# A two-helix minibinder against a Gallaecimonas DnaJ protein

The target was a heat shock protein DnaJ domain-containing protein from Gallaecimonas, possibly one domain of it. All structures and binding outcomes here are predictions, with no experimental measurements behind them.

Target sequence: MENPLNGAILAQLAEHPQGLSEYALLQALAGHPFLQALDQGGDLGLFRRHFALMNGLYQLRQRLAADGWWLAISALNIQLQSAQPTDASLTSHDPLGAYYLDWQELDNTDAEAVETLLHGFWRRFAGEERAQARQDALSQLGLAPDADWRMIKSRFRALAARHHPDKGGDSQQFIRIRQAYECLATSRNRGT

Starting binder, 63 residues: MKSEEEKLEEASKAYKRIIKIFKNLFKKEEKKTSEDNSSLEYRMFVLAIKMKILDEELEKLKR

Folding the sequences together gives this model.
Amino acid sequence: MENPLNGAILAQLAEHPQGLSEYALLQALAGHPFLQALDQGGDLGLFRRHFALMNGLYQLRQRLAADGWWLAISALNIQLQSAQPTDASLTSHDPLGAYYLDWQELDNTDAEAVETLLHGFWRRFAGEERAQARQDALSQLGLAPDADWRMIKSRFRALAARHHPDKGGDSQQFIRIRQAYECLATSRNRGT
Amino acid sequence: MKSEEEKLEEASKAYKRIIKIFKNLFKKEEKKTSEDNSSLEYRMFVLAIKMKILDEELEKLKR
Repeated sequence: MENPLNGAILAQLAEHPQGLSEYALLQALAGHPFLQALDQGGDLGLFRRHFALMNGLYQLRQRLAADGWWLAISALNIQLQSAQPTDASLTSHDPLGAYYLDWQELDNTDAEAVETLLHGFWRRFAGEERAQARQDALSQLGLAPDADWRMIKSRFRALAARHHPDKGGDSQQFIRIRQAYECLATSRNRGT
Repeated sequence: MKSEEEKLEEASKAYKRIIKIFKNLFKKEEKKTSEDNSSLEYRMFVLAIKMKILDEELEKLKR
């Protein structure tokens, strides 16, 4: 029931009264056997360690509130603060806390689920102009929105060969195909 | 107890705040190539997870 990390988490928060980022806290605890047992590499291993850390933080928030301490958990900073007014209406629903306190959410997440989450999130939060330009370029190549780089290169080569002006192809279509490929190559090849 | 509409508004505000943080982190990633890439990638990874959680809560409240 109690998260094995909680003693180590508290020690880190006590040593850093100004707070720690989630990343700094995860790095400080990297040698902990509980985290090492969850690390099978890749994004799934990172997800599992992140989940275990957040589970511990939300367990501690509940326990420390009873003792008059407030554990501030924000997107980029985690800080233990001296007593603040705790109102039951303030804590009545916290979807992040509800998620991370449920160990079944960890057990139900496999590598494919993590990859789907990241892929979908990337597509959603690319700038709207960039997201639309990518979709337009993929559509111009006749590809699904989730096409990977190998699929993009393969389709471009096939379409370029078919529509090449030297072989009687439509030059306007060839230019559009090339522009779509250049759009995808420029925006993803360097930072993807 | 908060109403369903108040829960939806709170989740929507948290979602918008996380989107703004993510967009700022993404822009920093594009402009630099520092040894801090592991920290930035981790922060983007975590924000993606939190956005998924909040998005599912928003969809549940809209039903």

The binder's second helix made most of the contacts. Its Y42, F45, I49 and I53 lay along a largely hydrophobic surface that included target L46, F47, L96 and L117, while K50 and D55 formed salt bridges with target E22 and R124. The first helix touched target F121, W122 and F125.

Each variant was built from and compared with the best design so far, called the reference. All swaps were in the binder.

## F26N/M51V

With F26N/M51V, predicted binding held about steady, and the reference stayed. N26 gave up the phenylalanine's contact with target W122, while V51 still met target F121. The binder shifted, bringing its A11 and Y15 against W122, which may have offset the loss.

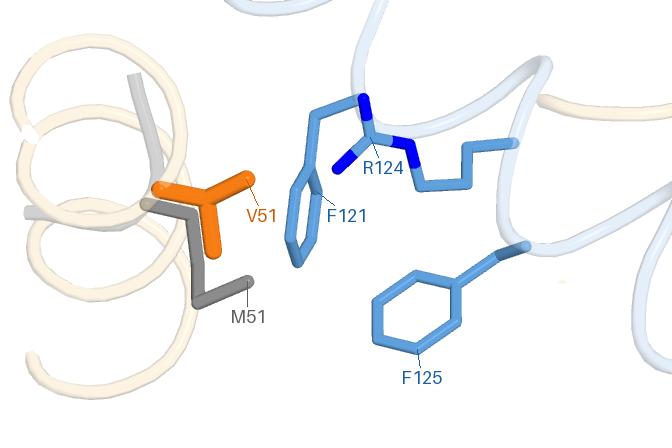
M51V near target F121, R124 and F125, with the old side chain gray, the new one orange and target residues blue. Only one of the repeated predictions is pictured each time, with dashes for its possible hydrogen bonds; a bond that most other predictions lack is treated as absent in the text.

## K2R/I49M

The computed outcome for K2R/I49M was a loss against the reference. Binder K2 had touched target H93, and I49 had rested on target F47 and L117. The variant could not be placed reliably. Flexible methionine may have fitted less well than branched isoleucine, but the two swaps could not be separated.

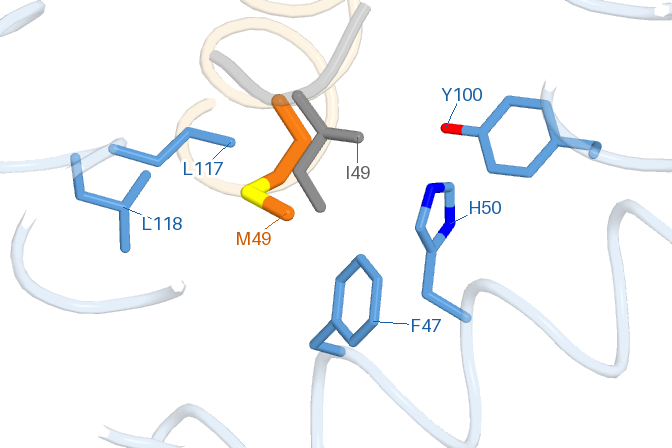
I49M among target F47, H50, Y100, L117 and L118.

## E10F/M44L/A48W

Carrying E10F/M44L/A48W, the binder was expected to attach less firmly, and its placement became uncertain. Binder E10 and M44 had made little or no contact, whereas A48 had sat against target F121. Tryptophan may have been too large there, though it was not tried alone.

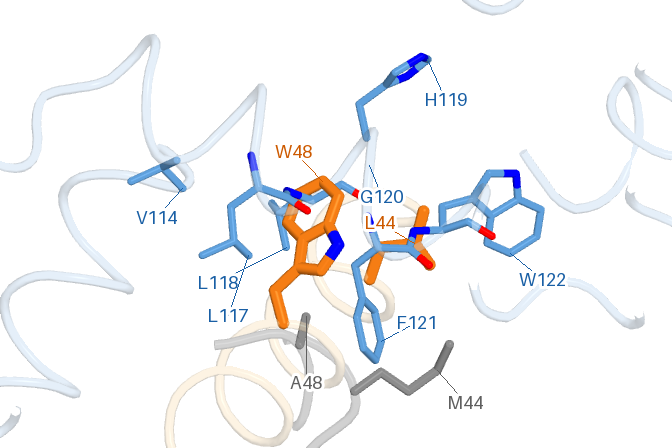
A48W and M44L laid onto the earlier pose, near target L117, L118, F121 and W122.

## S38L/L47E/K50R

The predicted verdict on S38L/L47E/K50R was little change, so the swaps were not kept. L38 made fuller contact with target Y23 than serine had, and E47 met target F121 where leucine had grazed A75. R50 kept the contact with target L96 but lost the salt bridge to E22. Gains and losses may have cancelled.

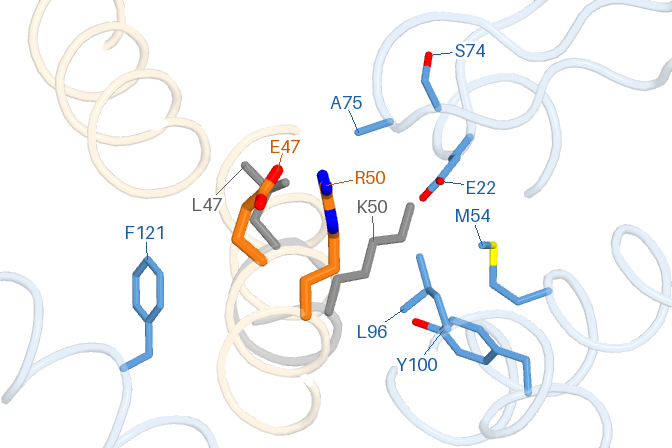
K50R and L47E with target E22, A75, L96 and F121.

## R43V/F45W/I49Q

Against the reference, R43V/F45W/I49Q was a predicted loss, with no dependable binding position. Binder R43 had only brushed target L76, but F45 and I49 had covered the hydrophobic patch around target F47. A larger ring and a polar amide could each have disturbed that fit.

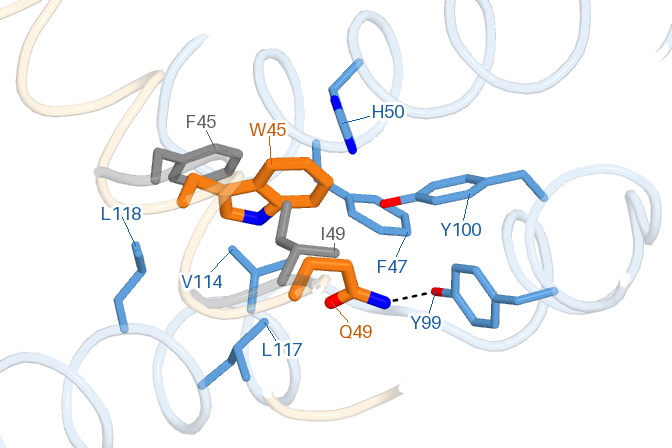
F45W and I49Q near target F47, V114, L117 and L118.

## I49T

With I49T alone, the binder was modelled to hold less firmly, again without a reliable pose. Threonine keeps isoleucine's branching but is shorter and more polar, and probably covered target F47 and L117 poorly. Together with the methionine and glutamine variants, this suggested that both shape and hydrophobicity mattered here.

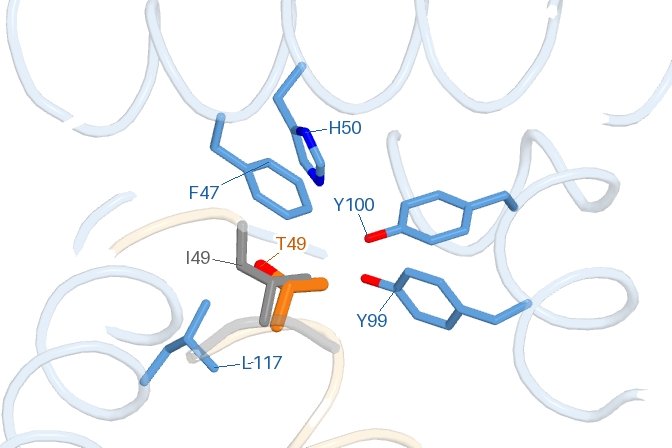
I49T beside target F47, H50, Y99, Y100 and L117.

## S39H

Predicted binding improved with S39H, which became the reference. Both serine and histidine touched target Y23, but the imidazole ring plausibly offered the tyrosine a broader surface. Elsewhere, binder I18 and L25 reached target F121 and L76, while hydrogen bonds to target R124 and H50 disappeared, so the benefit may not have been purely local.

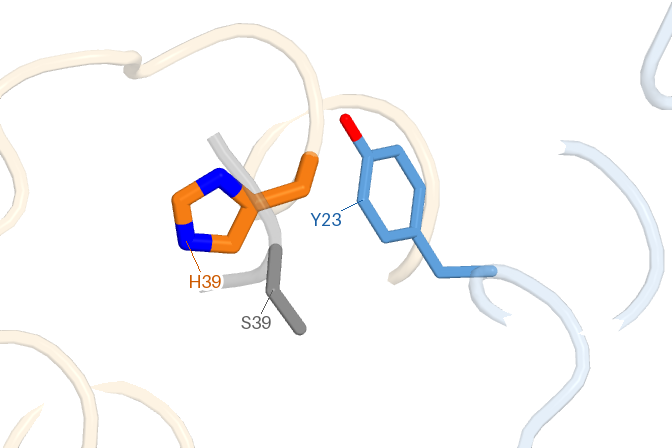
S39H next to target Y23.

## S12R/A48P

The computed outcome for S12R/A48P was a gain, and both swaps were carried forward. R12 formed a salt bridge with target E128, where serine had made no lasting contact. Alanine at 48 had met target L117 and F121; proline met L118, F121 and W122.

The binder also shifted, setting its L8 against target P95 and its Y15 against target A75 and L96. Proline usually strains a helix, but here its compact ring may have suited the aromatic surface. Neither swap was isolated.

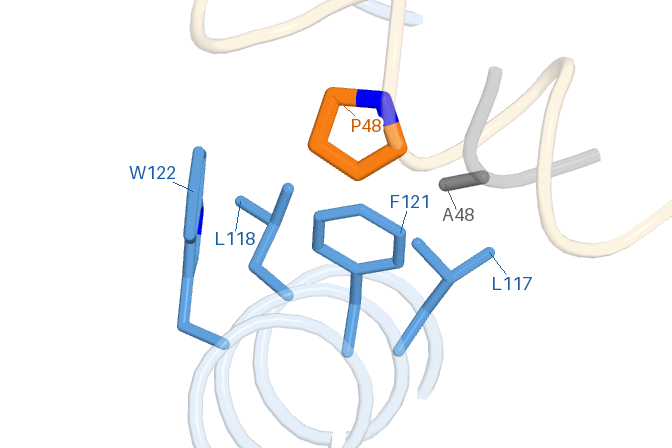
A48P with target L117, L118, F121 and W122.

## P48A/E57Q

Carrying P48A/E57Q, the binder was predicted to attach far less firmly. Alanine kept target F121 but lost L118 and W122. Q57 exchanged the glutamate's hydrogen bond to target H93 for one to the P95 backbone. Binder I19 and K20 also lost contact with target W122 and F125, respectively. The result was consistent with a useful proline, although E57Q may have contributed.

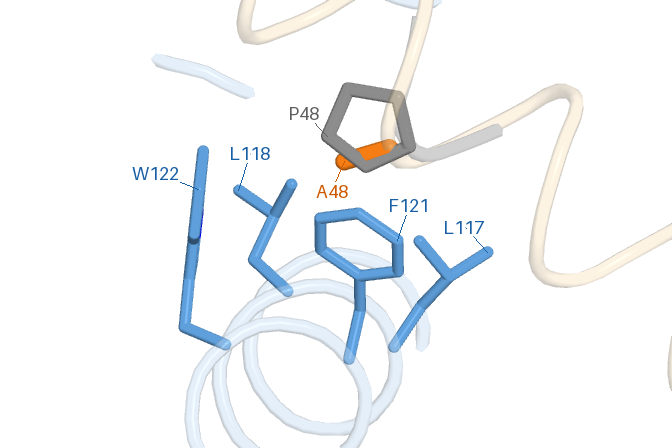
P48A beside target L117, L118, F121 and W122.

## Y42F/F45I

The modelled verdict on Y42F/F45I was roughly even, and the reference was retained. F42 preserved the ring's packing but, lacking a hydroxyl, lost hydrogen bonds to target E22 and H50. I45 kept target D43, L46 and L118 while losing F47 and V114. New hydrogen bonds, from binder E35 to target Y23 and from the binder's M44 backbone to target W122, may have compensated.

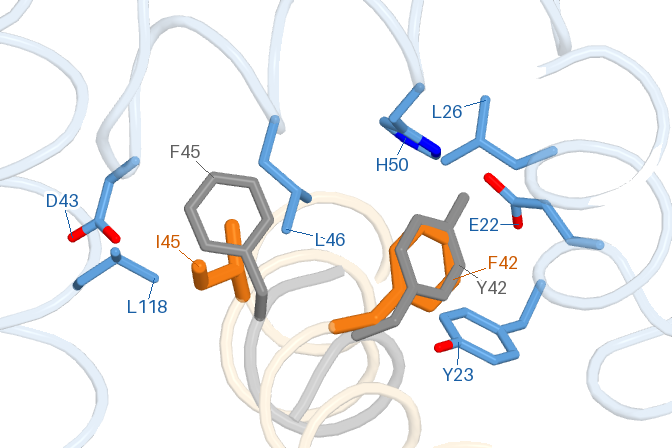
Y42F and F45I among target E22, Y23, L26, D43, L46, H50 and L118.

## R12G/K23P

Relative to the reference, R12G/K23P brought a large predicted loss. G12 removed the salt bridge to target E128, and P23 lost the lysine's contact with target F125. The pose moved, and binder L8 and Y15 left target P95, A75 and L96. Glycine and proline could both have destabilized the first helix.

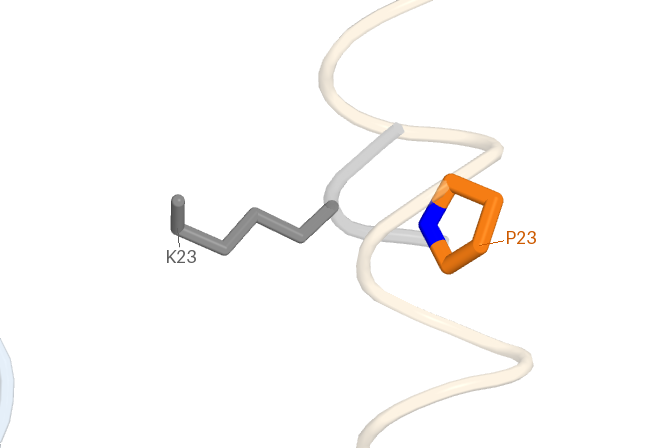
K23P, with the old binder laid onto the new pose and no target residue near enough to draw.

## I19W/R43V/V46S

With I19W/R43V/V46S, the binder was expected to hold less firmly. W19 touched the same target residues as isoleucine: F121, W122 and F125. V43 lost the arginine's hydrogen bond to the target A75 backbone, and S46 only grazed target E22 and H50, where valine had rested against H50. These two smaller side chains were plausible causes, though neither was tested singly.

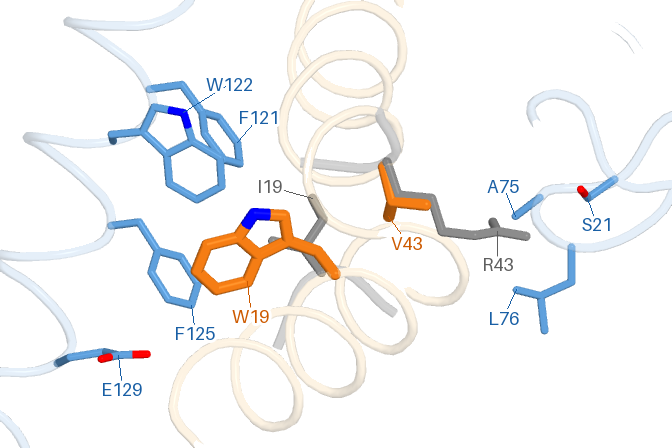
I19W and R43V near target A75, L76, F121, W122 and F125.

## I53S

Predicted binding worsened with I53S. Isoleucine had contacted target P95, L96, Y99 and Y100. Serine kept Y99 and formed a hydrogen bond to the P95 backbone, which apparently could not replace the lost hydrophobic contact.

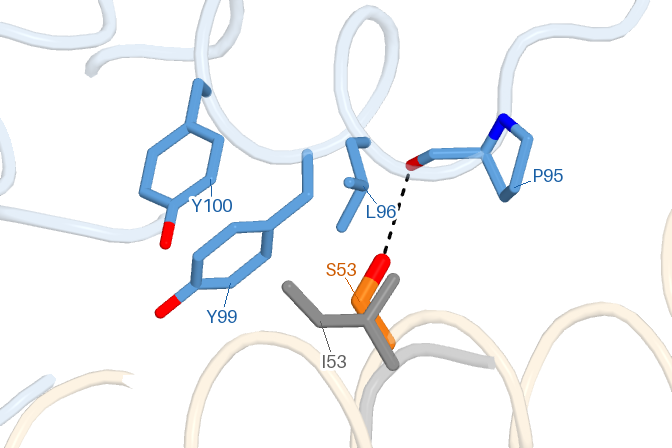
I53S with target P95, L96, Y99 and Y100.

## S38K/K52Y

The computed result for S38K/K52Y was a gain, making it the reference. Both positions kept their partners, target Y23 for K38 and target L117 for Y52. Lysine's longer chain and tyrosine's ring may have covered them better. Binder K16 also gained a salt bridge to target E129, and binder E35 a hydrogen bond to Y23, although binder R43 lost its bond to the target A75 backbone.

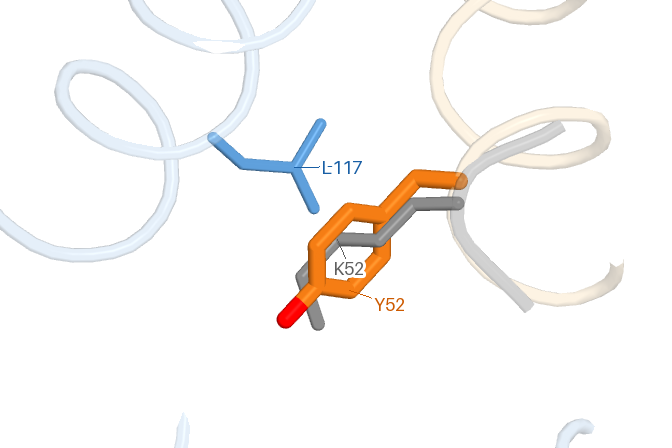
K52Y beside target L117.

## E5I/I19L/Y52H

Carrying E5I/I19L/Y52H, the binder was predicted to attach more firmly, and these swaps were kept. Position 5 made no consistent contact before or after. L19 retained target F121, W122 and F125, and H52 retained target L117. Binder R43 regained its hydrogen bond to the target A75 backbone, but the contacts otherwise did little to explain the gain.

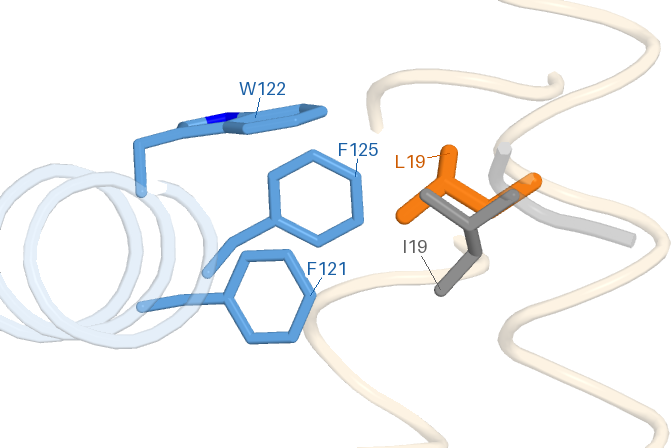
I19L against target F121, W122 and F125.

## The resulting design

That variant was the best overall, with a confidently modelled interface and far better predicted binding than the start. It carried E5I, S12R, I19L, S38K, S39H, A48P and K52H.

Final binder: MKSEIEKLEEARKAYKRILKIFKNLFKKEEKKTSEDNKHLEYRMFVLPIKMHILDEELEKLKR

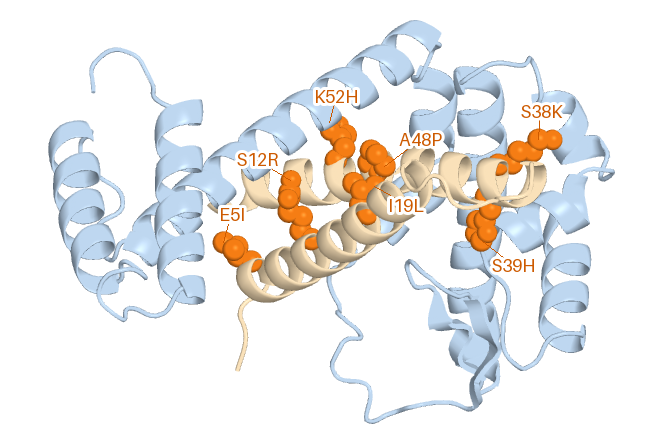
The whole final complex, with the target pale blue, the binder pale orange and side chains that differ from the start as orange spheres.

## What the target wants

The predictions favored a hydrophobic stripe along the binder's second helix. Single swaps best supported I49, against target F47, and I53, against target P95, L96, Y99 and Y100. Binder Y42 and F45 extended the stripe across target L26, L46 and L118, though a phenylalanine and isoleucine pair was tolerated there.

Around this stripe, the favored designs placed histidine at binder position 39 against target Y23, a compact proline at 48 against target F121 and W122, and an aliphatic residue at 19 against F121, W122 and F125. Binder R12, K16 and K20 complemented target E128 and E129, while binder K50, D55 and E57 paired with target E22, R124 and H93.

The predictions argued most clearly against small polar residues at binder positions 49 and 53. Combined swaps also suggested caution with tryptophan or a return to alanine at 48, with loss of R43 or V46, and with glycine or proline in the first helix.